# Shaping a minibinder against chorismate mutase

The target was chorismate mutase from Cyanophyceae.

Target sequence: MKFKSASVGIGLSVLSNLFYLGALSTPLVNSQRVLAQEVAASCPLPPEIAVTFLDSKCEAVKLERPQKFYRYYSSSTNKFGRYLTTNRYKTNVEVIRNLALNQEWGNQATTILKVTVPAGTTVYQGIVAPQTPAQCYPGGGQQTFIQDTRDPNIKWNDVGNLKIEAFSCP

Starting minibinder: QSPEVKKLMRLLRRYFSPEEIERRISEGSRTSEGPEEFKELMKERMSDVDPELLKRAIELATKKMLGGQ

Structure prediction before any mutation:
Amino acid sequence: MKFKSASVGIGLSVLSNLFYLGALSTPLVNSQRVLAQEVAASCPLPPEIAVTFLDSKCEAVKLERPQKFYRYYSSSTNKFGRYLTTNRYKTNVEVIRNLALNQEWGNQATTILKVTVPAGTTVYQGIVAPQTPAQCYPGGGQQTFIQDTRDPNIKWNDVGNLKIEAFSCP
Amino acid sequence: QSPEVKKLMRLLRRYFSPEEIERRISEGSRTSEGPEEFKELMKERMSDVDPELLKRAIELATKKMLGGQ
């Protein structure tokens, strides 16, 4: 199943235009409506976030108990972000590849952070989509997204460092 | 990094200190409202920049706040 309505860049004006293009581009009205409805129902997040999940597919889950996740970061600038994972990785290269961390955006993935999210929080879970170029950023890791990291009940604990290997994306 | 990313970062540094950029990106990565707040500041402070170039700089800053995950 090809799903294409959401290679939306991060920019507010781009989101509305891509929806129009997706809705206007097919000759089969019923087929287009079904595909557009399936996409819109498959991840209840803004398109620019939903596209970071493989096939723009995610599941909303309200946590019944506090739950531990991991985050990988490299500086104070990218420590407290909204994208988490259930996966424990050992090297920066594993993180960059499985979480599709485009290196132009600045997260070099050096430090392991345990992130404990309190009960009652709704999180959004799925599989990381590839980033361009896909040979460098295949994705496929688990992704857990939270709407707001400023909740004082979220616990952030450094738990170690990744093993640093050379990463190249020619 | 790409030549375009380097050019856009040099442009941004003409209007914002490195410390202010770091702070804005860090705060902007925490909620949905953060990218909008920095976007409005960029439009105000960088009003003399070519509109298409400004648009691309805003897209880069937004990607830095949302990307890297």
């Amino acid at each position: 199943m090809k799903f294409k309505s959401a290679s939306v860049g991060i920019g507010l004006s781009v989101l509305s235009n891509l929806f129009y293009l997706g809705a206007l581009s097919t000759p089969l009205v019923n087929s287009q409506r079904v595909l557009a409805q399936e996409v819109a129902a498959s991840c209840p997040l803004p398109p620019e976030i939903a596209v970071t999940f493989l096939d723009s597919k995610c599941e909303a889950v309200k946590l019944e108990r506090p739950q531990k996740f991991y985050r990988y970061y490299s500086s104070s600038t990218n420590k407290f972000g909204r994208y988490l994972t259930t996966n424990r990785y050992k090297t920066n290269v594993e993180v960059i590849r499985n979480l599709a961390l485009n290196q132009e955006w600045g997260n070099q993935a050096t430090t392991i952070l345990k992130v404990t999210v309190p009960a009652g929080t709704t999180v959004y879970q799925g599989i990381v989509a590839p980033q361009t170029p896909a040979q460098c950023y295949p994705g496929g890791g688990q992704q857990t997204f939270i709407q707001d990291t400023r909740d004082p009940n979220i616990k952030w604990n450094d738990v170690g460092n990744l093993k640093i290997e050379a990463f190249s994306c020619p | 990094q790409s030549p375009e990313v380097k050019k856009l970062m040099r442009l941004l540094r003409r209007y914002f200190s490195p410390e202010e950029i770091e702070r804005r990106i860090s705060e902007g990565s925490r909620t949905s409202e953060g990218p909008e707040e920095f976007k409005e500041l960029m439009k105000e402070r960088m009003s003399d920049v070519d509109p298409e170039l400004l648009k691309r700089a805003i897209e880069l800053a937004t990607k830095k706040m949302l990307g890297g995950q």

All structures and binding effects here were computed predictions, not measurements.

## Helix 3 and the N-terminus

Round 1 tried Lys39Leu in the binder's third helix, where the lysine had no stable contact with the target. Once it was made, the predicted interaction was severely undermined. No reliable pose emerged, a result the contacts did not explain. The starting design remained the template, the best design so far.

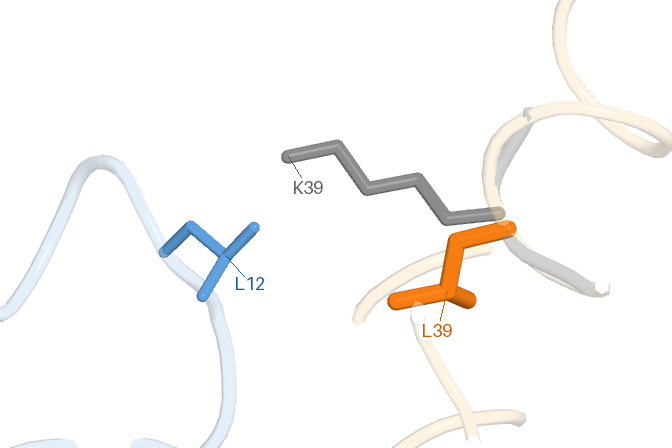
Lys39Leu overlaid on the template's pose near target Leu12, with the old side chain gray, the new one orange and target residues blue. In every panel, a dashed line is a polar contact in that particular model; the description keeps to bonds found in a majority of the models.

Round 2 made Gln1Arg, replacing a residue that grazed target Glu104. The substitution was classed as neutral for predicted affinity and was not kept. Arginine also only brushed Glu104, while a shifted pose traded one hydrogen bond for another elsewhere.

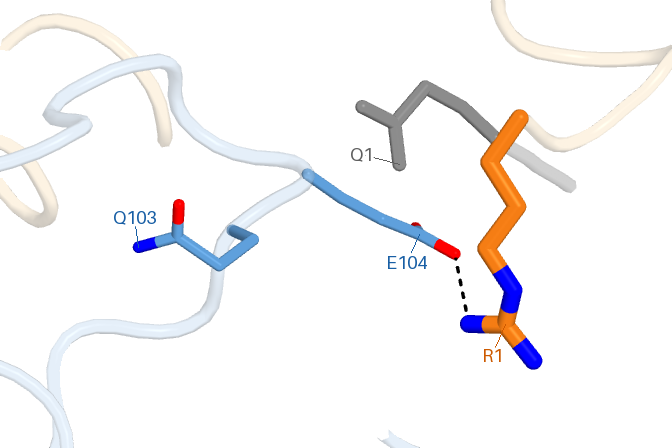
Gln1Arg beside target Gln103 and Glu104.

## Helix 2 and the target's Thr77 loop

Round 3 tested Ile25Thr, where the isoleucine rested against target Thr77. With this change, the complex was expected to form far less readily. The binder could not be placed with confidence, perhaps because the smaller, more polar threonine offered too little surface for packing.

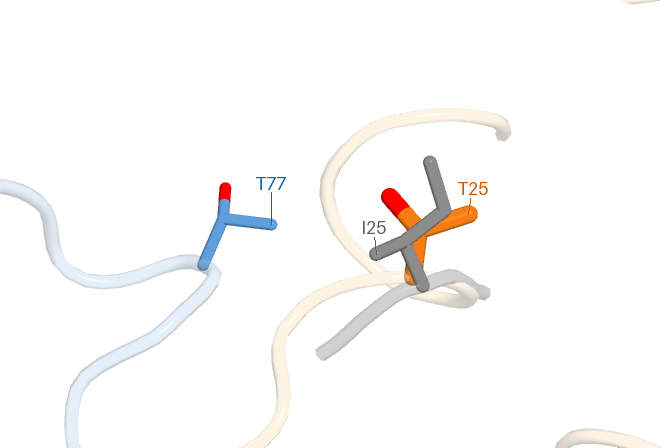
Ile25Thr overlaid on the template's pose, with target Thr77.

Round 4 made Ser26Asn, at a serine that also lay against target Thr77. This variant's modelled binding was much weaker than the template's. Its pose was uncertain, but the position may have lacked room for asparagine's amide.

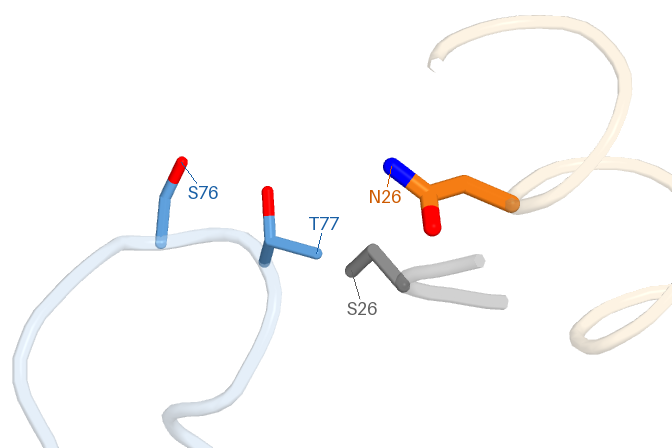
Ser26Asn overlaid on the template's pose, with target Ser76 and Thr77.

## Around the target's Arg82 and Tyr83

Round 5 introduced Gln69Phe at the binder's C-terminus, where glutamine leaned on target Tyr83. The substitution undermined the predicted interaction. Yet in a shifted pose, the ring touched target Tyr83, Leu84, Leu99, Leu101, Val128 and Gln143, and the residue's backbone hydrogen-bonded to target Asn107. These broader contacts did not account for the loss.

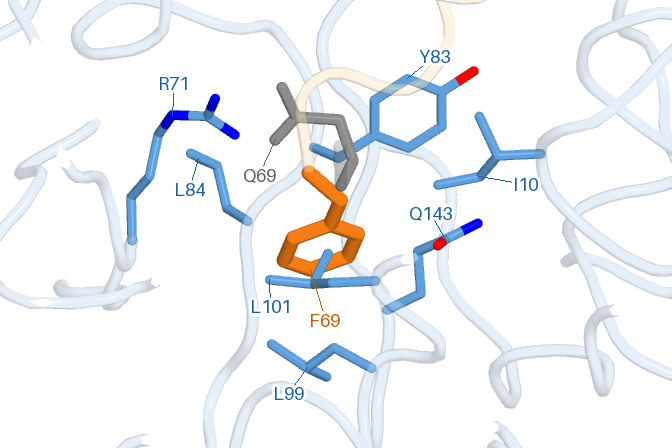
Gln69Phe among target Tyr83, Leu84, Leu99, Leu101 and Gln143.

Round 6 tried Ser32Asp in helix 3, where serine hydrogen-bonded to target Arg82. The prediction classed it as affinity-enhancing, and it became the template. The pose moved, and aspartate formed a salt bridge with Arg82. Pairing the positive arginine with a negative carboxylate instead of a neutral hydroxyl probably supplied the gain.

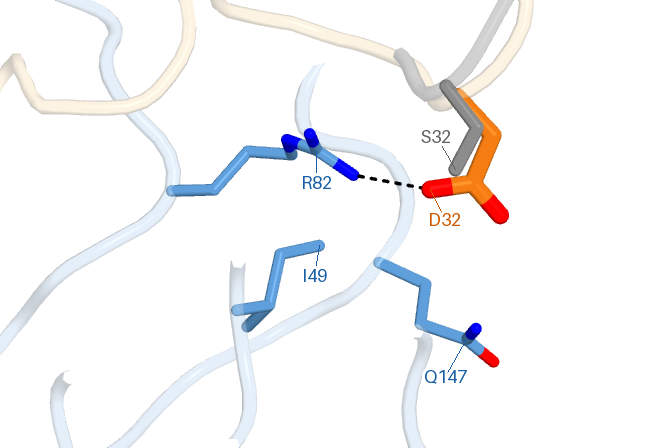
Ser32Asp with target Ile49, Arg82 and Gln147.

Round 7 made Leu66Phe in helix 4. The leucine sat against target Glu48, with its backbone hydrogen-bonded to target Tyr83. With phenylalanine there, the complex was predicted to form much less readily. No dependable pose was found, and the larger, rigid ring may not have fitted the leucine's space.

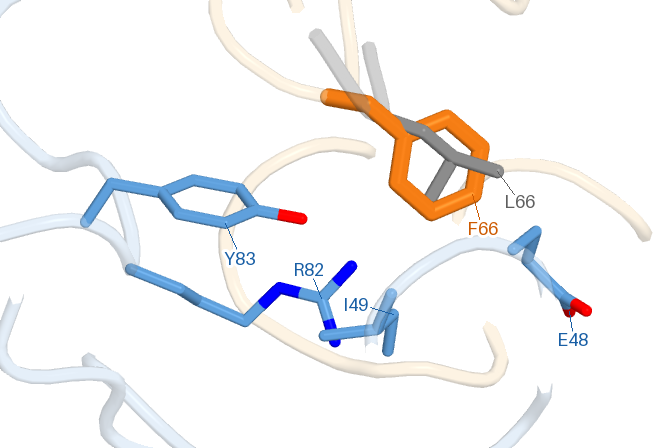
Leu66Phe with target Glu48, Ile49, Arg82 and Tyr83.

Round 8 tested Ser29Ala in helix 2, where the serine's backbone hydrogen-bonded to target Arg82. Computed binding was on par with that of the template, which stayed unchanged. Alanine kept the backbone bond, suggesting that the serine hydroxyl had contributed little.

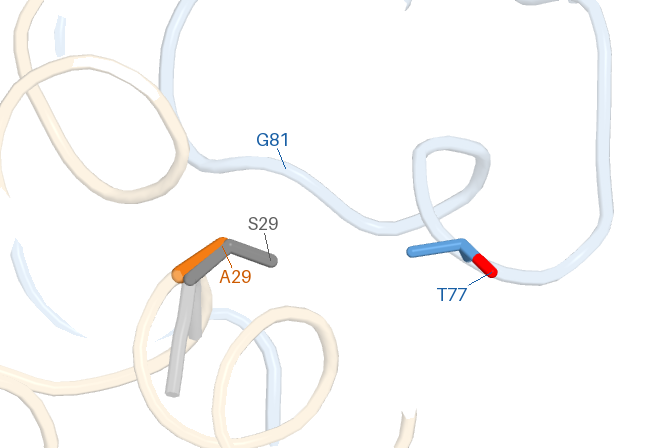
Ser29Ala near target Thr77 and Gly81.

## The C-terminal tail and the end of helix 2

Round 9 introduced Gly67Tyr in the binder's tail, where glycine only skimmed target Trp105. Once tyrosine was in place, the modelled interaction was strengthened, and this design became the template. Tyr67 packed against target Glu48, Thr52 and Trp105 and hydrogen-bonded to the Glu48 backbone. These additions apparently outweighed a lost hydrogen bond between binder Lys64 and the backbone of target Glu104.

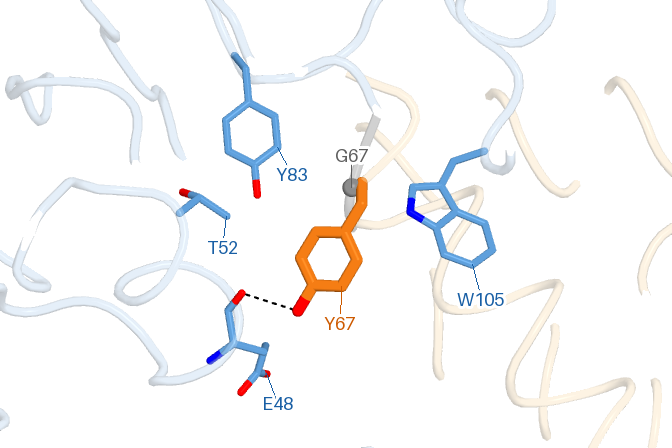
Gly67Tyr with target Glu48, Thr52, Tyr83 and Trp105.

Round 10 combined Thr31Asn, Lys39Ala, Leu60Phe and Gln69Phe. Thr31 had touched target Arg150 and Leu60 target Trp105, while Lys39 had no lasting partner. Gln69 by now lay against target Tyr83 and Leu101, its backbone bonded to target Asn107. The set was classed as sharply reducing predicted affinity. With no trustworthy pose, no single substitution could be blamed, although Gln69Phe had already been unfavorable alone.

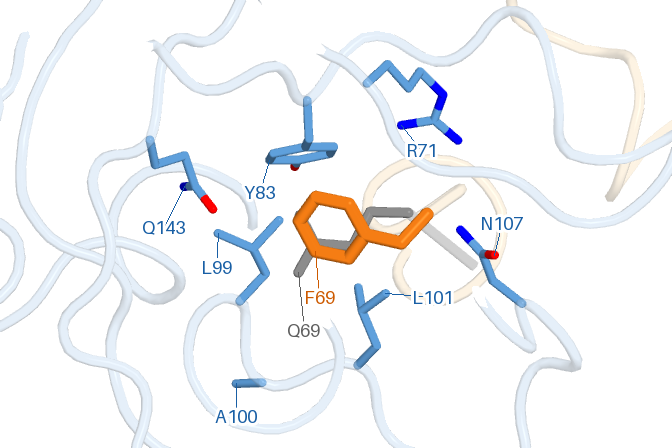
Gln69Phe with target Arg71, Tyr83, Leu101 and Asn107.

Round 11 combined Arg30Asn, Lys39Ile, Leu60Phe and Gln69Tyr. Binder Arg30 had packed against target Phe80, Thr149 and Arg150 and made hydrogen bonds with Thr149; the other three positions started as in round 10. With these changes, the complex was expected to form far less readily. The binder's placement was unresolved. Losing the arginine's network was a plausible cause, but it was not tested separately.

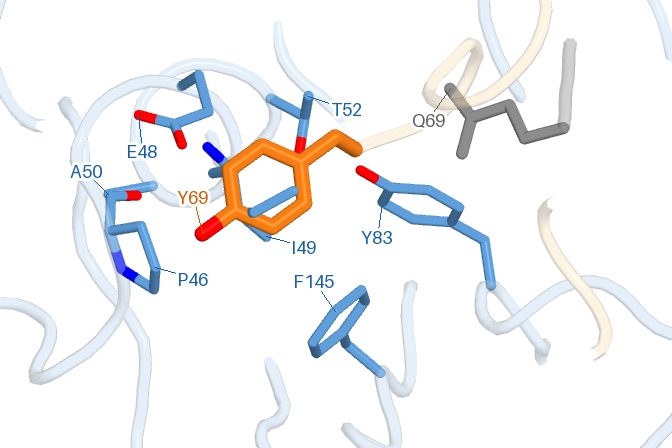
Gln69Tyr overlaid on the template's pose, near target Glu48, Ile49, Thr52 and Tyr83.

Round 12 tried Ser29Gln, at the serine whose backbone bonded to target Arg82. This variant's predicted binding was stronger than the template's, and it was carried forward. Glutamine preserved that bond and reached target Asn78, while binder Ser26 switched its hydrogen bond from the backbone of target Ser76 to that of Thr77. Since alanine had been neutral, the extra reach probably mattered.

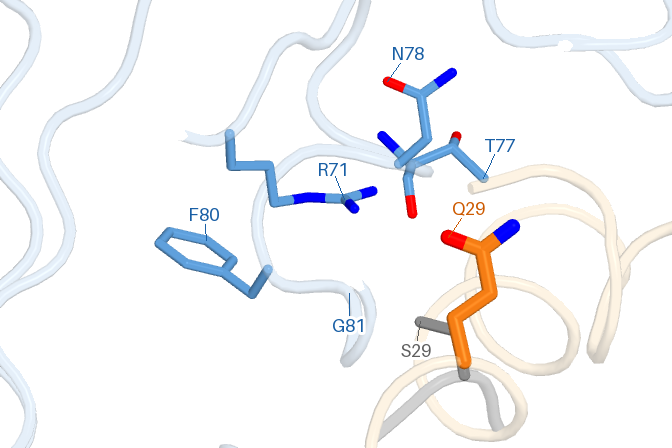
Ser29Gln with target Thr77, Asn78, Phe80 and Gly81.

Round 13 made Tyr67Gly, removing the side chain that touched target Thr52 and Trp105 and bonded to the target's Glu48 backbone. The reversal badly undermined the computed interaction. Glycine only grazed Thr52 and Trp105, and binder Ser2 and Ser26 lost hydrogen bonds to target Glu104 and Thr77, respectively. In this template, tyrosine may have helped steady the whole binder.

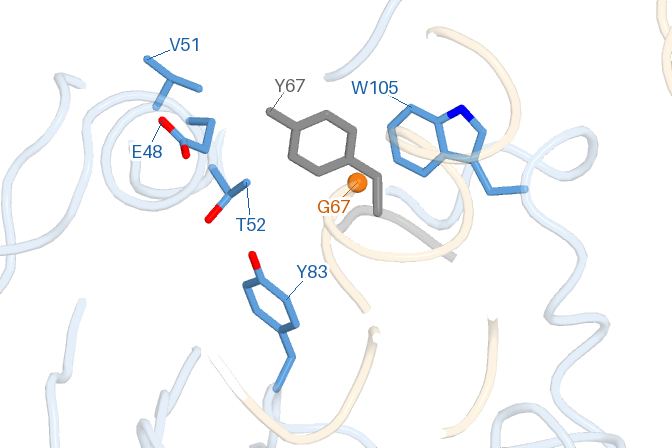
Tyr67Gly with target Glu48, Thr52 and Trp105.

## Across helices 2, 3 and 4 and the adjoining loops

Round 14 combined Arg30Trp, Asp32Lys, Leu60Arg and Leu66Pro. Arg30 had engaged target Phe80, Thr149 and Arg150, and Asp32 had paired with target Arg82 and hydrogen-bonded to target Gln147. Leu60 had touched target Trp105, and Leu66 target Glu48 and Tyr83. The prediction classed the set as strongly affinity-reducing.

No convincing pose emerged, and any of the four could have contributed. Lysine would face a like charge at target Arg82, and tryptophan could not reproduce arginine's side-chain hydrogen bonding. Leu60Arg put a charge at a nonpolar contact, and proline tends to disrupt helices.

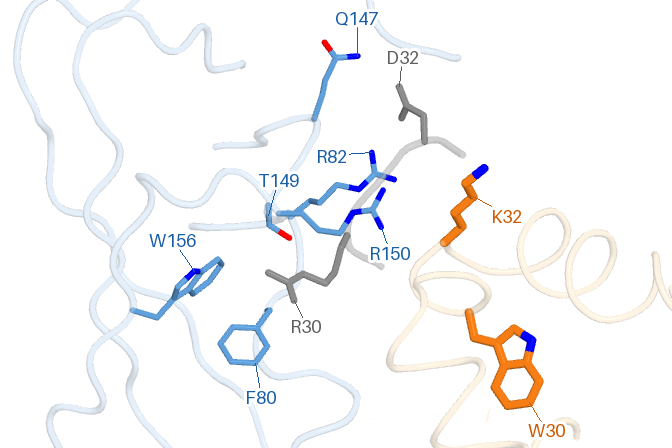
Arg30Trp and Asp32Lys overlaid on the template's pose, with target Phe80, Arg82, Gln147, Thr149 and Arg150.

Round 15 brought together Gln29Met, Pro35Ala, Asp48Gly and Tyr67Gly. Gln29 had contacted target Asn78 and Arg82, and Tyr67 target Glu48, Thr52 and Trp105. Binder Pro35, in helix 3, and Asp48, in a loop, had no consistent target contacts. With all four changes, the complex was predicted to form more readily, and the variant became the template.

Met29 kept glutamine's contacts, while Gly67 made only glancing ones. Binder Val5, Thr31 and Gln69 gained packing against target Glu104, Asp148 and Trp105, respectively. Meanwhile, binder Asp32 lost its bond to target Gln147, Leu60 left target Trp105, and Gln69 left target Tyr83.

Tyr67Gly alone had been very costly, so its effect appeared to depend on the accompanying substitutions or to be outweighed by them. Alanine might have favored the helix, or Gly48 might have relaxed its loop, but no variant isolated either effect.

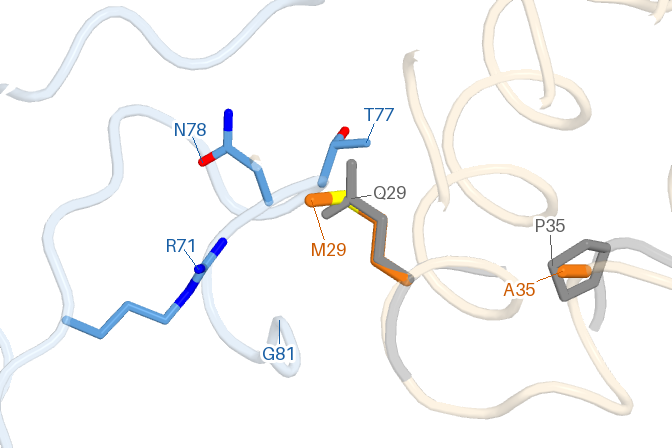
Gln29Met and Pro35Ala, with target Arg71, Thr77, Asn78 and Gly81.

Round 16 tested Gly67Phe, where glycine lightly touched target Thr52, Tyr83, Trp105 and Gln131. This variant's modelled binding was weaker than the template's. The ring packed against Thr52 and Trp105 but had no hydroxyl to offer target Glu48. Binder Leu60 and Gln69 regained their earlier packing, while Val5 lost target Glu104 and Gln69 lost target Arg71 and Trp105. Either the missing hydroxyl or the changed template could explain the contrast with tyrosine.

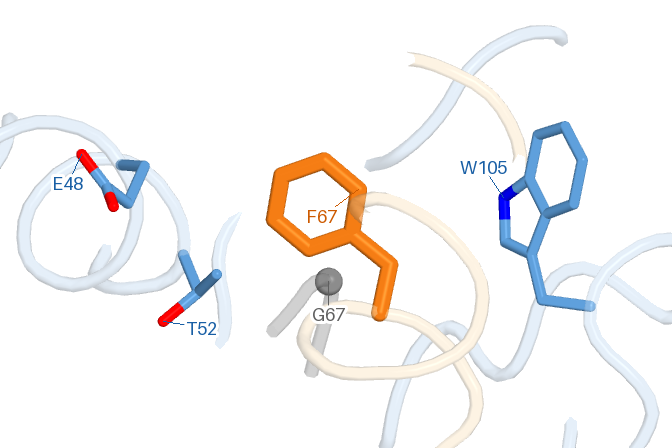
Gly67Phe with target Glu48, Thr52 and Trp105.

## The interface as a whole

The best design came from round 15. It carried Ser29Met, Ser32Asp, Pro35Ala and Asp48Gly relative to the start, with far better predicted binding and a confidently modelled interface.

Final sequence: QSPEVKKLMRLLRRYFSPEEIERRISEGMRTDEGAEEFKELMKERMSGVDPELLKRAIELATKKMLGGQ

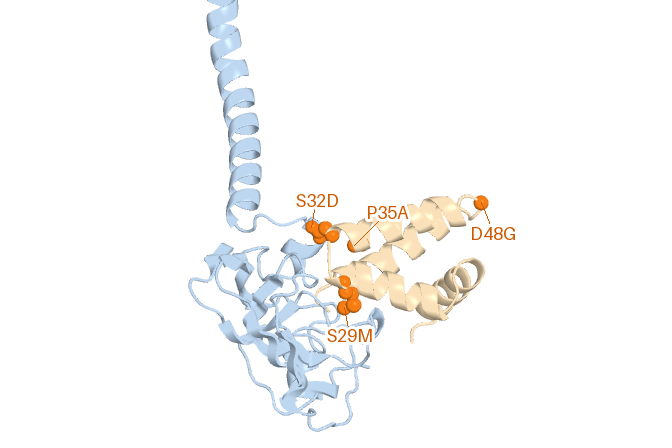
The whole final complex, with the target pale blue, the binder pale orange and side chains that differ from the start as orange spheres.

The predictions favored a binder that met this target with helix 2 and the start of helix 3. That meant nonpolar Ile25 and small Ser26 against target Thr77, a long side chain such as glutamine or methionine at position 29 to reach target Asn78, and a negative charge at position 32 for target Arg82. Binder Arg30 spanned target Phe80, Thr149 and Arg150, and binder Glu27 paired with Arg150, although neither was tested alone.

At the chain ends, the favored design placed Lys63, Lys64 and Gln69 against target Trp105, Leu66 against target Glu48, and Ser2 and Val5 beside target Glu104. Gln69 also hydrogen-bonded to target Arg71 and Asn107. Binder position 67 needed judging in context: tyrosine beat glycine in both direct comparisons, yet the best design carried glycine.

The predictions disfavored threonine at binder position 25, asparagine at 26, phenylalanine at 66, 67 or 69, and every combination that replaced Arg30, Asp32 or Leu60. They also favored keeping Lys39, even though it had no stable contact with the target.